Which surface of the target does the binder cover? It is a patch built mostly from strands, with a short piece of helix and some loop beside them. Greasy and aromatic side chains share it with charged and polar ones. The target is a DUF424 domain-containing protein from Candidatus Micrarchaeota, and the sequence shown may be one domain of it. The binder is a nanobody, a single antibody domain that reaches its target mainly through three loops, CDR1, CDR2 and CDR3.

Target sequence: MLLMKIFKKKNEKIVAVCDAELIGKVLREGELVLNLEKYADFYNGEQADEESVERELLTATSINLVGDKATGIAKRMKLVRDSDIKRIQKVPHVQVYRI

Starting binder sequence: QVQLQESGGGLVMTGGSLRLSCAVSGRTSSINNMAWFRQAPGKEREFVSGMRWQPGLEYSADSVKDRFTISRDKTKNTVYLQMNSLKPEDTAVYYCAAGSGRSSSVGIPLSGYDYWGQGTQVTVSS

Folding the sequences together gives this model.
Amino acid sequence: MLLMKIFKKKNEKIVAVCDAELIGKVLREGELVLNLEKYADFYNGEQADEESVERELLTATSINLVGDKATGIAKRMKLVRDSDIKRIQKVPHVQVYRI
Amino acid sequence: QVQLQESGGGLVMTGGSLRLSCAVSGRTSSINNMAWFRQAPGKEREFVSGMRWQPGLEYSADSVKDRFTISRDKTKNTVYLQMNSLKPEDTAVYYCAAGSGRSSSVGIPLSGYDYWGQGTQVTVSS
């Protein structure tokens, strides 16, 4: 299941997508912390299917994705490359500005 | 066209706490990453802590993890560095930096940061 949250302002559309099971987790690896508890409000949006995520990503100016399902959609759409992905405890995270 | 201004430095005793602020102005919509660096006299500037401009990922050098916390106020264009359990070796000029690339890892080399503040002095006495 995917959660999607959209933030719009003047010239910006941020689409945040998170695999739902990851909300509330704190993932640590070396010097990195992916804190989905502290930042839950940023990711804890509406339940979304893959097709609706694809539609919203097409018009996004930036994307913030956490999880295999969320990042997989953007990778299949060629919006992100492998080099854009950072993994913390095997969980992929990507943030791309001005896609 | 982004400007950064640090504040909150000063003199503090070993074991004390200090909070640094970085006021960000200009075209903040182009910022992707923020970081704090520090430079002690006679040493190279080194990475301290960073975060993506949007929430999620934070990053801290091993020497300061568990003592320093980076954060951002969503309602202000201000980035903070909360420094606890300060030690004399934390004495340095602290710089705020911002990067604007397509995608970047927090903690990349100095060359990944396009904008820099003028620095604020932190002195930790024994």

Residues are numbered sequentially along each chain, not by an antibody scheme. The structures and the changes in binding are all computed, from a model's judgement of predicted interfaces, and none is measured. Whether any of these designs really binds is unknown.

How does the starting design sit on this patch? In the model, CDR2 does most of the work. Binder Leu57 rests against target Leu34, Ile88 and His93, while binder Glu58 forms a salt bridge with target Lys38. The backbones of binder Gly56, Glu58 and Ser60 pair with those of target Asn35, Val33 and Glu31. CDR1 adds Asn32, hydrogen-bonded to target Gln95, and CDR3 adds Arg102, which forms a salt bridge with target Asp84.

This design is the first reference. A candidate takes its place only if it is predicted to bind better.

## S30D

Does S30D, in CDR1, bring about stronger binding than that of the reference?

Result: No, predicted binding weakens, by a plain margin, and the reference stays. Ser30 makes only slight contact with target Tyr97. Asp30 gains a salt bridge with target Arg98, as might be hoped when a negative charge meets a positive one. Elsewhere, binder Arg52 picks up a hydrogen bond to target Gln95, and binder Leu57 reaches target Leu32. These contacts all look favorable, so they do not explain the loss.

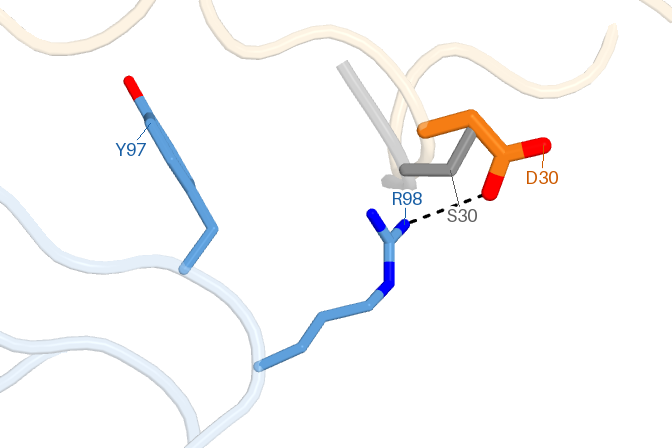
S30D beside target Tyr97 and Arg98, with the old side chain in gray, the new one in orange and the target's residues in blue. In every panel, a dashed line is a polar contact in that particular model; the text follows the consensus of the predictions, so the two can differ.

## G56L with L57F

True or false: G56L and L57F together, neighbors in CDR2, would boost the binder's affinity for the target.

Result: False; predicted affinity goes down, and by a large amount. The reference is kept. In it, Gly56 pairs backbone to backbone with target Asn35, and Leu57 nestles against target Leu34, Ile88 and His93. With both substitutions the model finds no placement it trusts, so no new contacts can be read. Both new side chains are larger than the old, and crowding is a likely reason. The pair cannot show which substitution does the harm.

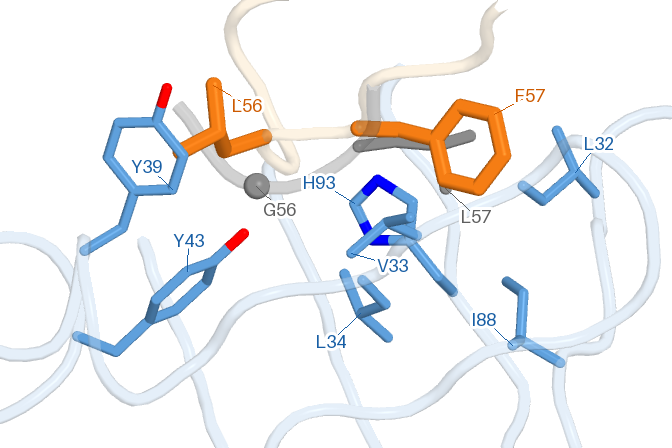
G56L and L57F laid onto the earlier design's pose, near target residues including Leu34, Ile88 and His93.

## P55K with G56S

I'd be thankful to know whether the variant carrying P55K and G56S, both in CDR2, loses or gains affinity relative to the reference.

Result: It loses affinity in the prediction, heavily, and is not carried forward. Pro55 lies against target Tyr39 and Phe42, and its backbone hydrogen-bonds to target Tyr43 and Asn64. Gly56 supplies the backbone pairing with target Asn35. The model cannot place the double variant reliably. Lysine puts a charge where a compact, greasy residue meets two aromatic rings, which may be part of the problem, but the two substitutions are not separated here.

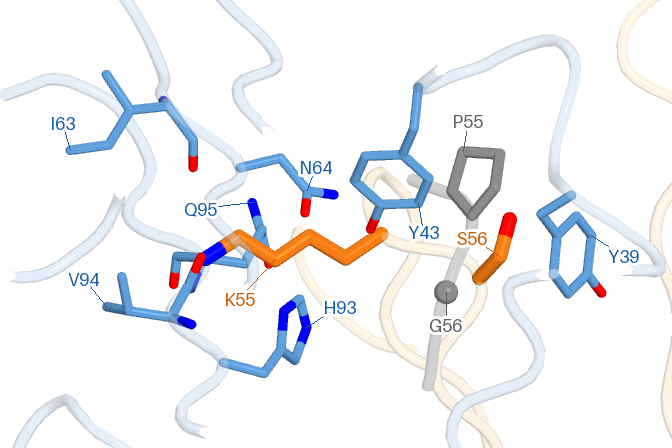
P55K and G56S laid onto the earlier design's pose, near target residues including Tyr39, Tyr43 and Asn64.

## Q54T

Rate Q54T, in CDR2: helps, hurts, or neutral?

Result: Hurts, plainly, according to the model, so the reference is unchanged. Gln54 touches target Ile14 and Gln95 and hydrogen-bonds to target Ser62 and Asn64. For Thr54 the model settles on no dependable arrangement. Threonine is shorter than glutamine, so it probably cannot span the same set of partners.

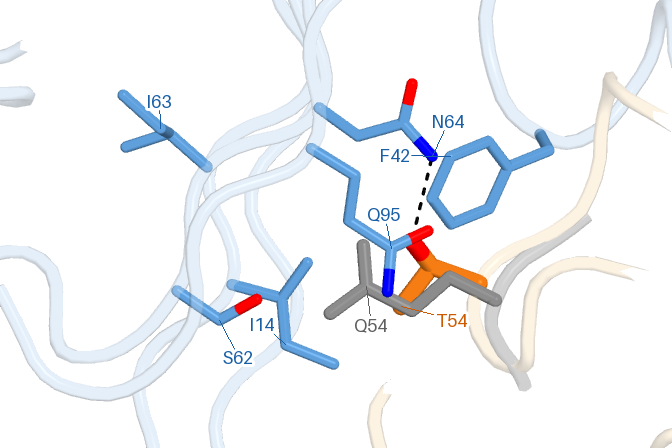
Q54T with target residues including Ile14, Ser62, Asn64 and Gln95.

## Y59E

For the Y59E variant, in CDR2, indicate the direction of any change in binding to the target.

Result: Downward: predicted binding deteriorates sharply, and the candidate is dropped. Tyr59 lies against target Leu32, a greasy partner. With Glu59 the interface is no longer modelled with any certainty. Swapping a large aromatic ring for a negative charge likely removes what suits leucine.

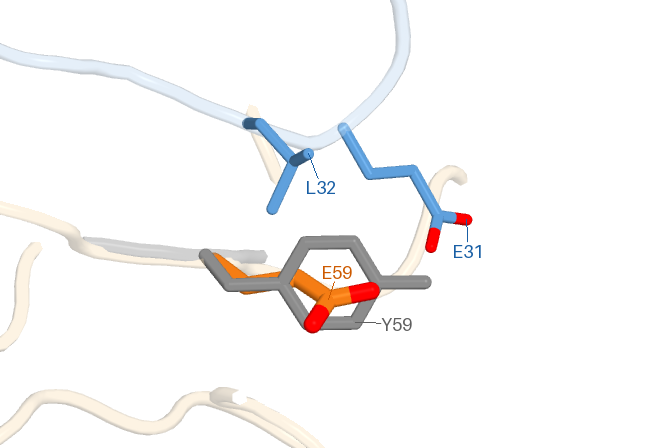
Y59E with target Glu31 and Leu32.

## L57K

Does L57K, in CDR2, bring about stronger binding than that of the reference?

Result: No, binding is predicted to weaken greatly, and the reference stands. Leu57 sits among target Leu34, Ile88 and His93. Lys57 leaves the model without a trustworthy pose. A likely reason is that lysine brings a positive charge to a mostly greasy site, where it finds little to offset the cost of leaving water.

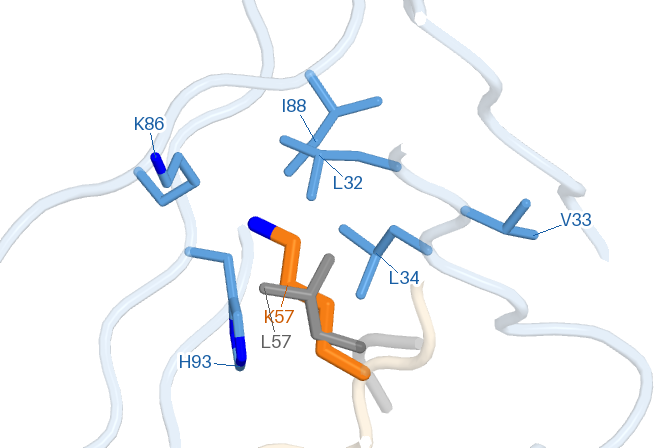
L57K laid onto the earlier design's pose, near target residues including Leu34, Ile88 and His93.

## G56Q

True or false: G56Q, a single substitution in CDR2, would boost the binder's affinity for the target.

Result: False; the model expects affinity to go down by a large amount. The candidate is set aside. Gly56 contributes through its backbone, which pairs with that of target Asn35. Gln56 yields no pose worth relying on. Glycine has no side chain, so the likeliest difficulty is the bulk that glutamine adds. Here, unlike in the earlier pairs, position 56 changes alone.

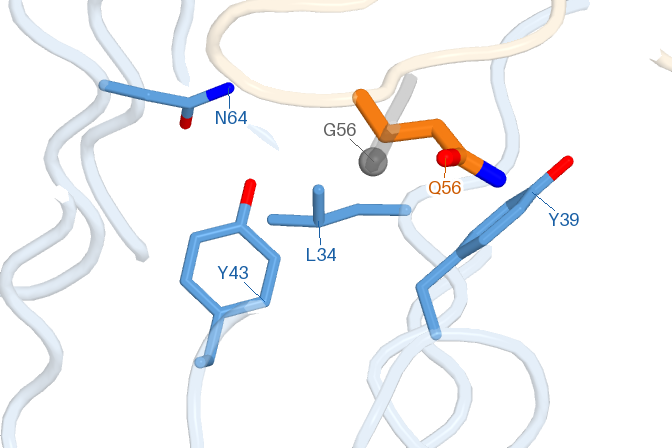
G56Q laid onto the earlier design's pose, near target Leu34, Tyr39, Tyr43 and Asn64.

## R102Y

Can you tell me whether the R102Y variant, changed in CDR3, loses or gains affinity relative to the reference?

Result: It loses affinity, and the predicted loss is large, so the reference remains. Arg102 forms a salt bridge with target Asp84, and its side chain hydrogen-bonds to the backbone of target Leu79. It also touches target Val96 and pairs backbone to backbone with target Tyr97. One feature is unfavorable: target Arg81, of like charge, is close by. With Tyr102 the modelled interface becomes uncertain. Tyrosine carries no positive charge, so it cannot replace the salt bridge, a probable part of the loss.

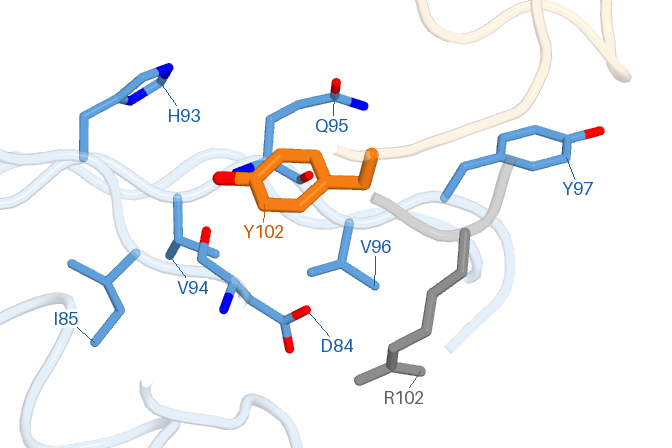
R102Y laid onto the earlier design's pose, near target residues including Asp84, Val96 and Tyr97.

## R52N with P55N

Rate R52N combined with P55N, both in CDR2: helps, hurts, or neutral?

Result: Hurts, badly, in the model's estimate, and the candidate goes no further. Arg52 lies against target Gln95. Pro55 covers target Tyr39 and Phe42 while its backbone bonds to target Tyr43 and Asn64. Neither new asparagine can be placed with confidence. Asparagine is smaller than arginine and more polar than proline, so both contacts may suffer, but the result does not divide the blame.

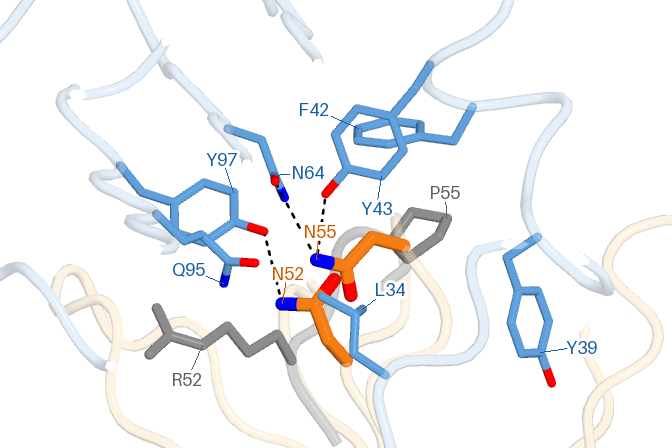
R52N and P55N with target residues including Tyr39, Phe42, Asn64 and Gln95.

## E58D

For the E58D variant, in CDR2, indicate the direction of any change in binding to the target.

Result: Upward: predicted binding improves, and this candidate becomes the new reference. Asp58 keeps everything Glu58 has: the salt bridge with target Lys38, the hydrogen bond and close contact with target Tyr39, and the backbone pairing with target Val33. Around it, binder Arg52 and Gln54 gain hydrogen bonds to target Gln95. Binder Asn32 gives up its own bond to Gln95 and touches target Tyr97 instead, while the pairing of Gly56 with target Asn35 is no longer seen. Aspartate retains the negative charge in a shorter side chain, but the contacts at position 58 do not show why that is better.

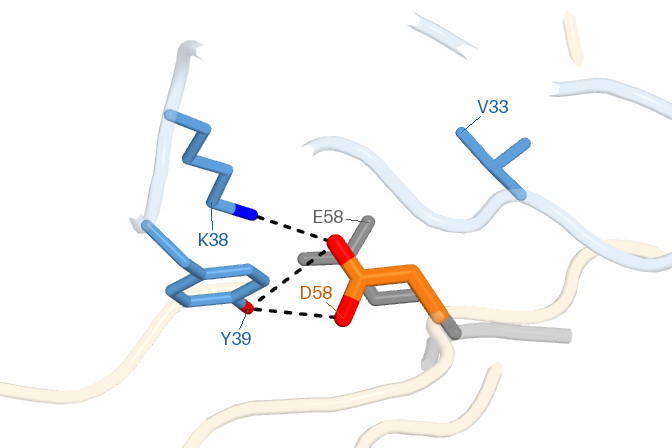
E58D with target Val33, Lys38 and Tyr39.

## L57T

Does L57T, in CDR2, bring about stronger binding than that of the reference?

Result: No, binding weakens severely in the prediction, and the E58D design stays as the reference. Leu57 now touches target Lys86 as well as Leu34, Ile88 and His93. Thr57 gives no settled pose. Threonine is smaller and more polar than leucine, so it probably fills this greasy site less well.

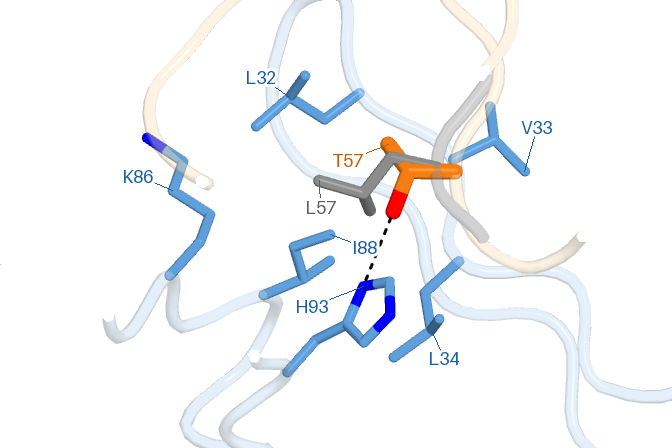
L57T with target residues including Leu34, Lys86, Ile88 and His93.

## L57G

True or false: L57G, at the same CDR2 position, would boost the binder's affinity for the target.

Result: False; affinity is expected to go down, again by a large amount, and nothing is carried forward. The leucine's contacts with target Leu34, Lys86, Ile88 and His93 all come from a residue that fills space. Gly57 has no side chain to do so, which is the likely reason the model loses its grip on the interface.

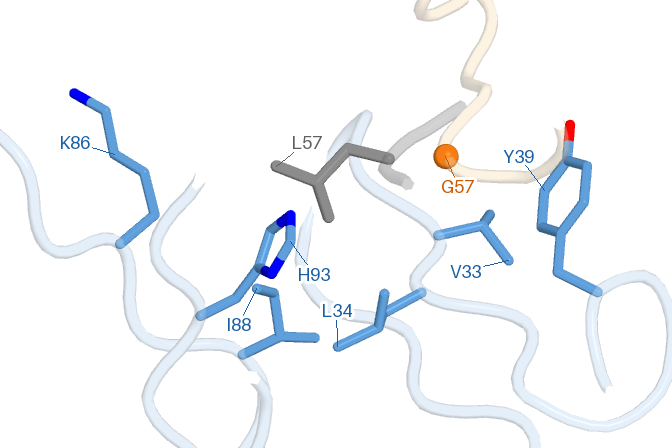
L57G laid onto the earlier design's pose, near target residues including Leu34, Lys86, Ile88 and His93.

## L57F with D58F

Does the variant with L57F and D58F, side by side in CDR2, lose or gain affinity relative to the reference?

Result: It loses affinity by a wide predicted margin, and the reference is retained. Leu57 fills the greasy site, and Asp58 holds target Lys38 through a salt bridge and target Tyr39 through a hydrogen bond. The model offers no reliable pose for the two phenylalanines. Phenylalanine has no charge to offer Lys38, which may account for some of the loss, though the share due to position 57 is unknown.

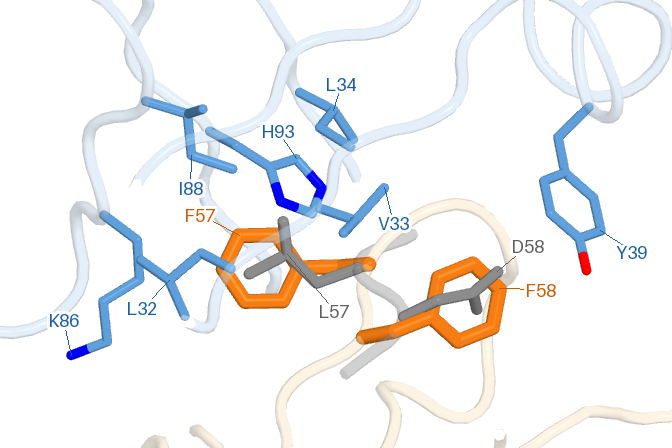
L57F and D58F with target residues including Leu34, Lys38's neighbor Tyr39, Ile88 and His93.

## N32R

Rate N32R, in CDR1: helps, hurts, or neutral?

Result: Helps, by the model's reckoning, and the candidate becomes the reference. Asn32 touches target Tyr97 and hydrogen-bonds to it through its backbone. Arg32 keeps the side-chain contact, but that backbone bond is not seen, and binder Gln54 no longer touches Tyr97. The gain therefore does not come from a longer list of contacts. Arginine is larger and positively charged, and such a side chain often sits well against an aromatic ring, a plausible reason for the improvement.

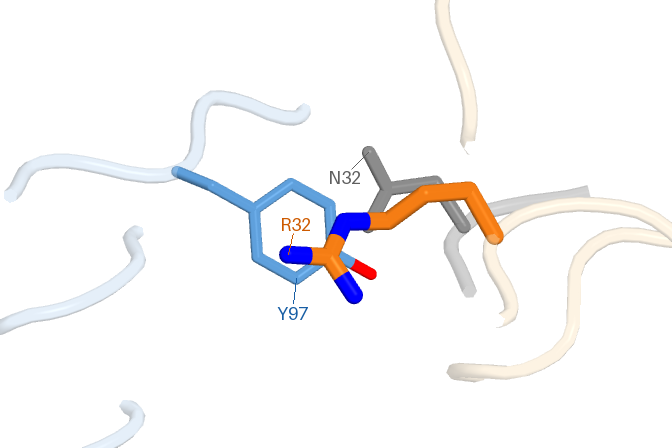
N32R with target Tyr97.

## R32Q

For the R32Q variant, at the same CDR1 position, indicate the direction of any change in binding to the target.

Result: Downward: predicted binding plainly deteriorates, and Arg32 stays in the reference. Gln32 still lies against target Tyr97. Binder Gln54 regains contact with Tyr97, and binder Ile108 reaches target Glu31. Contacts alone would not foretell a loss. What disappears is arginine's positive charge, and that probably matters beside the tyrosine ring.

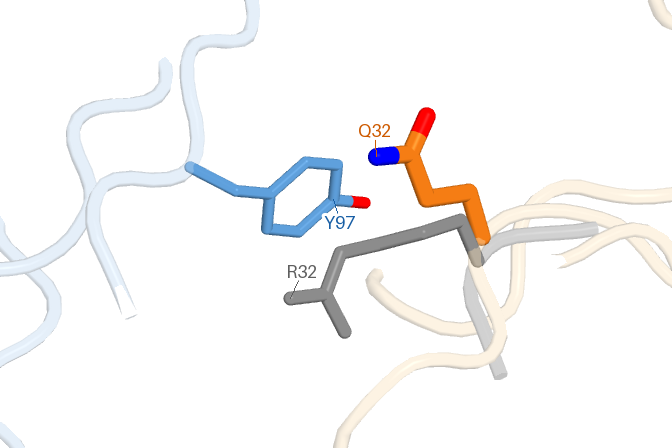
R32Q with target Tyr97.

## Q54M with G112D

Do Q54M in CDR2 and G112D in CDR3, taken together, bring about stronger binding than that of the reference?

Result: Yes, stronger binding is predicted, and the double variant becomes the reference. Gln54 touches target Ile14 and Phe42 and hydrogen-bonds to target Ser62, Asn64 and Gln95. Met54 gives up the side-chain hydrogen bonds but lies against target Ile14, Asn64, Gln95 and Tyr97, and its backbone still bonds to Gln95. Neither Gly112 nor Asp112 has a lasting contact with the target.

Nearby, the backbone of binder Pro55 gains a bond to Gln95, and Gly56 again pairs with target Asn35. Against that, binder Arg52 loses its bond to Gln95 and comes close to target Lys86, which has the same charge. Methionine's greasy, flexible side chain may suit this mixed surface, but the two substitutions are never tested apart, so neither can claim the gain.

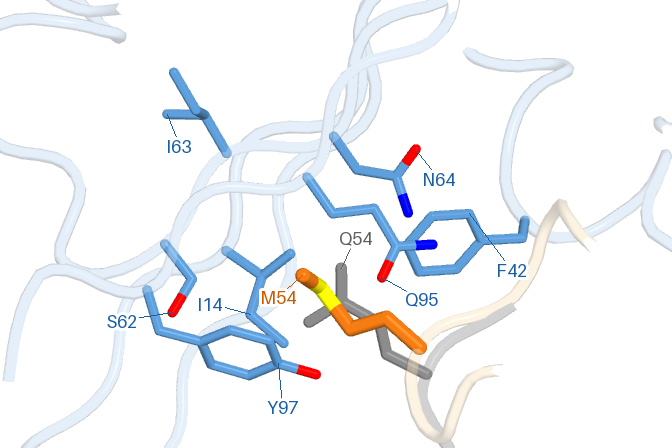
Q54M with target residues including Ile14, Asn64, Gln95 and Tyr97.

## S100L

True or false: S100L, in CDR3, would boost the binder's affinity for the target.

Result: False; predicted affinity stays about level, and the reference is not replaced. Neither Ser100 nor Leu100 has a lasting contact with the target. A greasier side chain probably changes little where it has no target surface to cover.

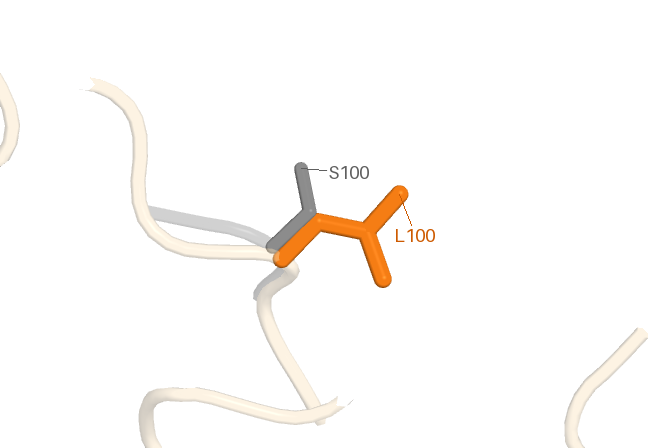
S100L, where no target residue is close enough to be drawn.

## G107P

Please tell me whether the G107P variant, changed in CDR3, loses or gains affinity relative to the reference.

Result: It loses affinity in the model, by a plain margin, and the reference holds. Gly107 has no steady contact with the target, and Pro107 merely grazes target Glu31. Meanwhile, neighboring Ile108 loses its contact with Glu31, and binder Asp62 comes close to that same glutamate, negative beside negative. These two changes probably contribute, although Arg52 also moves out of its unfavorable closeness to target Lys86.

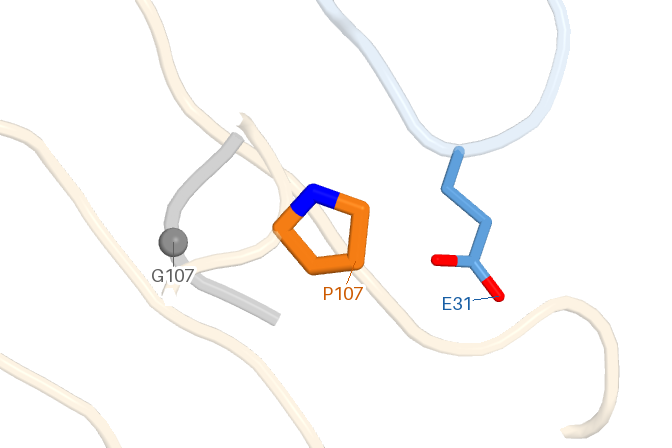
G107P with target Glu31.

## Which design stands at the end?

The best design is the one that brings in Q54M and G112D on top of E58D and N32R. It is predicted to bind far better than the starting design, and its modelled interface is confident.

Final binder sequence: QVQLQESGGGLVMTGGSLRLSCAVSGRTSSIRNMAWFRQAPGKEREFVSGMRWMPGLDYSADSVKDRFTISRDKTKNTVYLQMNSLKPEDTAVYYCAAGSGRSSSVGIPLSDYDYWGQGTQVTVSS

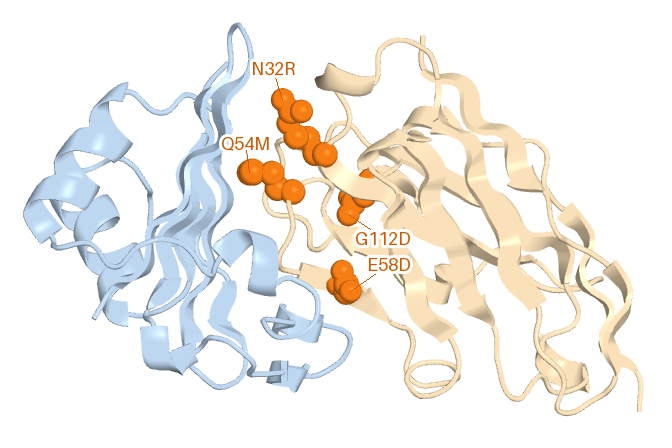
The whole final complex, with the target in pale blue, the binder in pale orange and the side chains that differ from the start as orange spheres.

## What does this target want from a binder?

Above all, the predictions favor a well-fitted CDR2. Position 57 wants leucine: lysine, threonine and glycine each fail there alone, and phenylalanine fails in two pairs. Position 56 favors glycine, since glutamine alone is costly and the other larger residues fail in company. Proline at 55 looks worth keeping beside target Tyr39 and Phe42, though its replacements were only tried alongside other changes.

Position 58 calls for a negative charge facing target Lys38, with aspartate preferred to glutamate. Position 59 favors tyrosine over glutamate against target Leu32. At position 54, threonine does poorly, while methionine appears in a winning pair whose credit remains shared with G112D.

In CDR1, arginine at 32 is favored over both asparagine and glutamine beside target Tyr97. A new salt bridge is no guarantee, as S30D shows. In CDR3, replacing Arg102 with tyrosine is costly in the starting design, but Arg102 is not among the final design's listed contacts, so its later importance is unclear. Proline at 107 is best avoided, and leucine at 100 brings no clear benefit.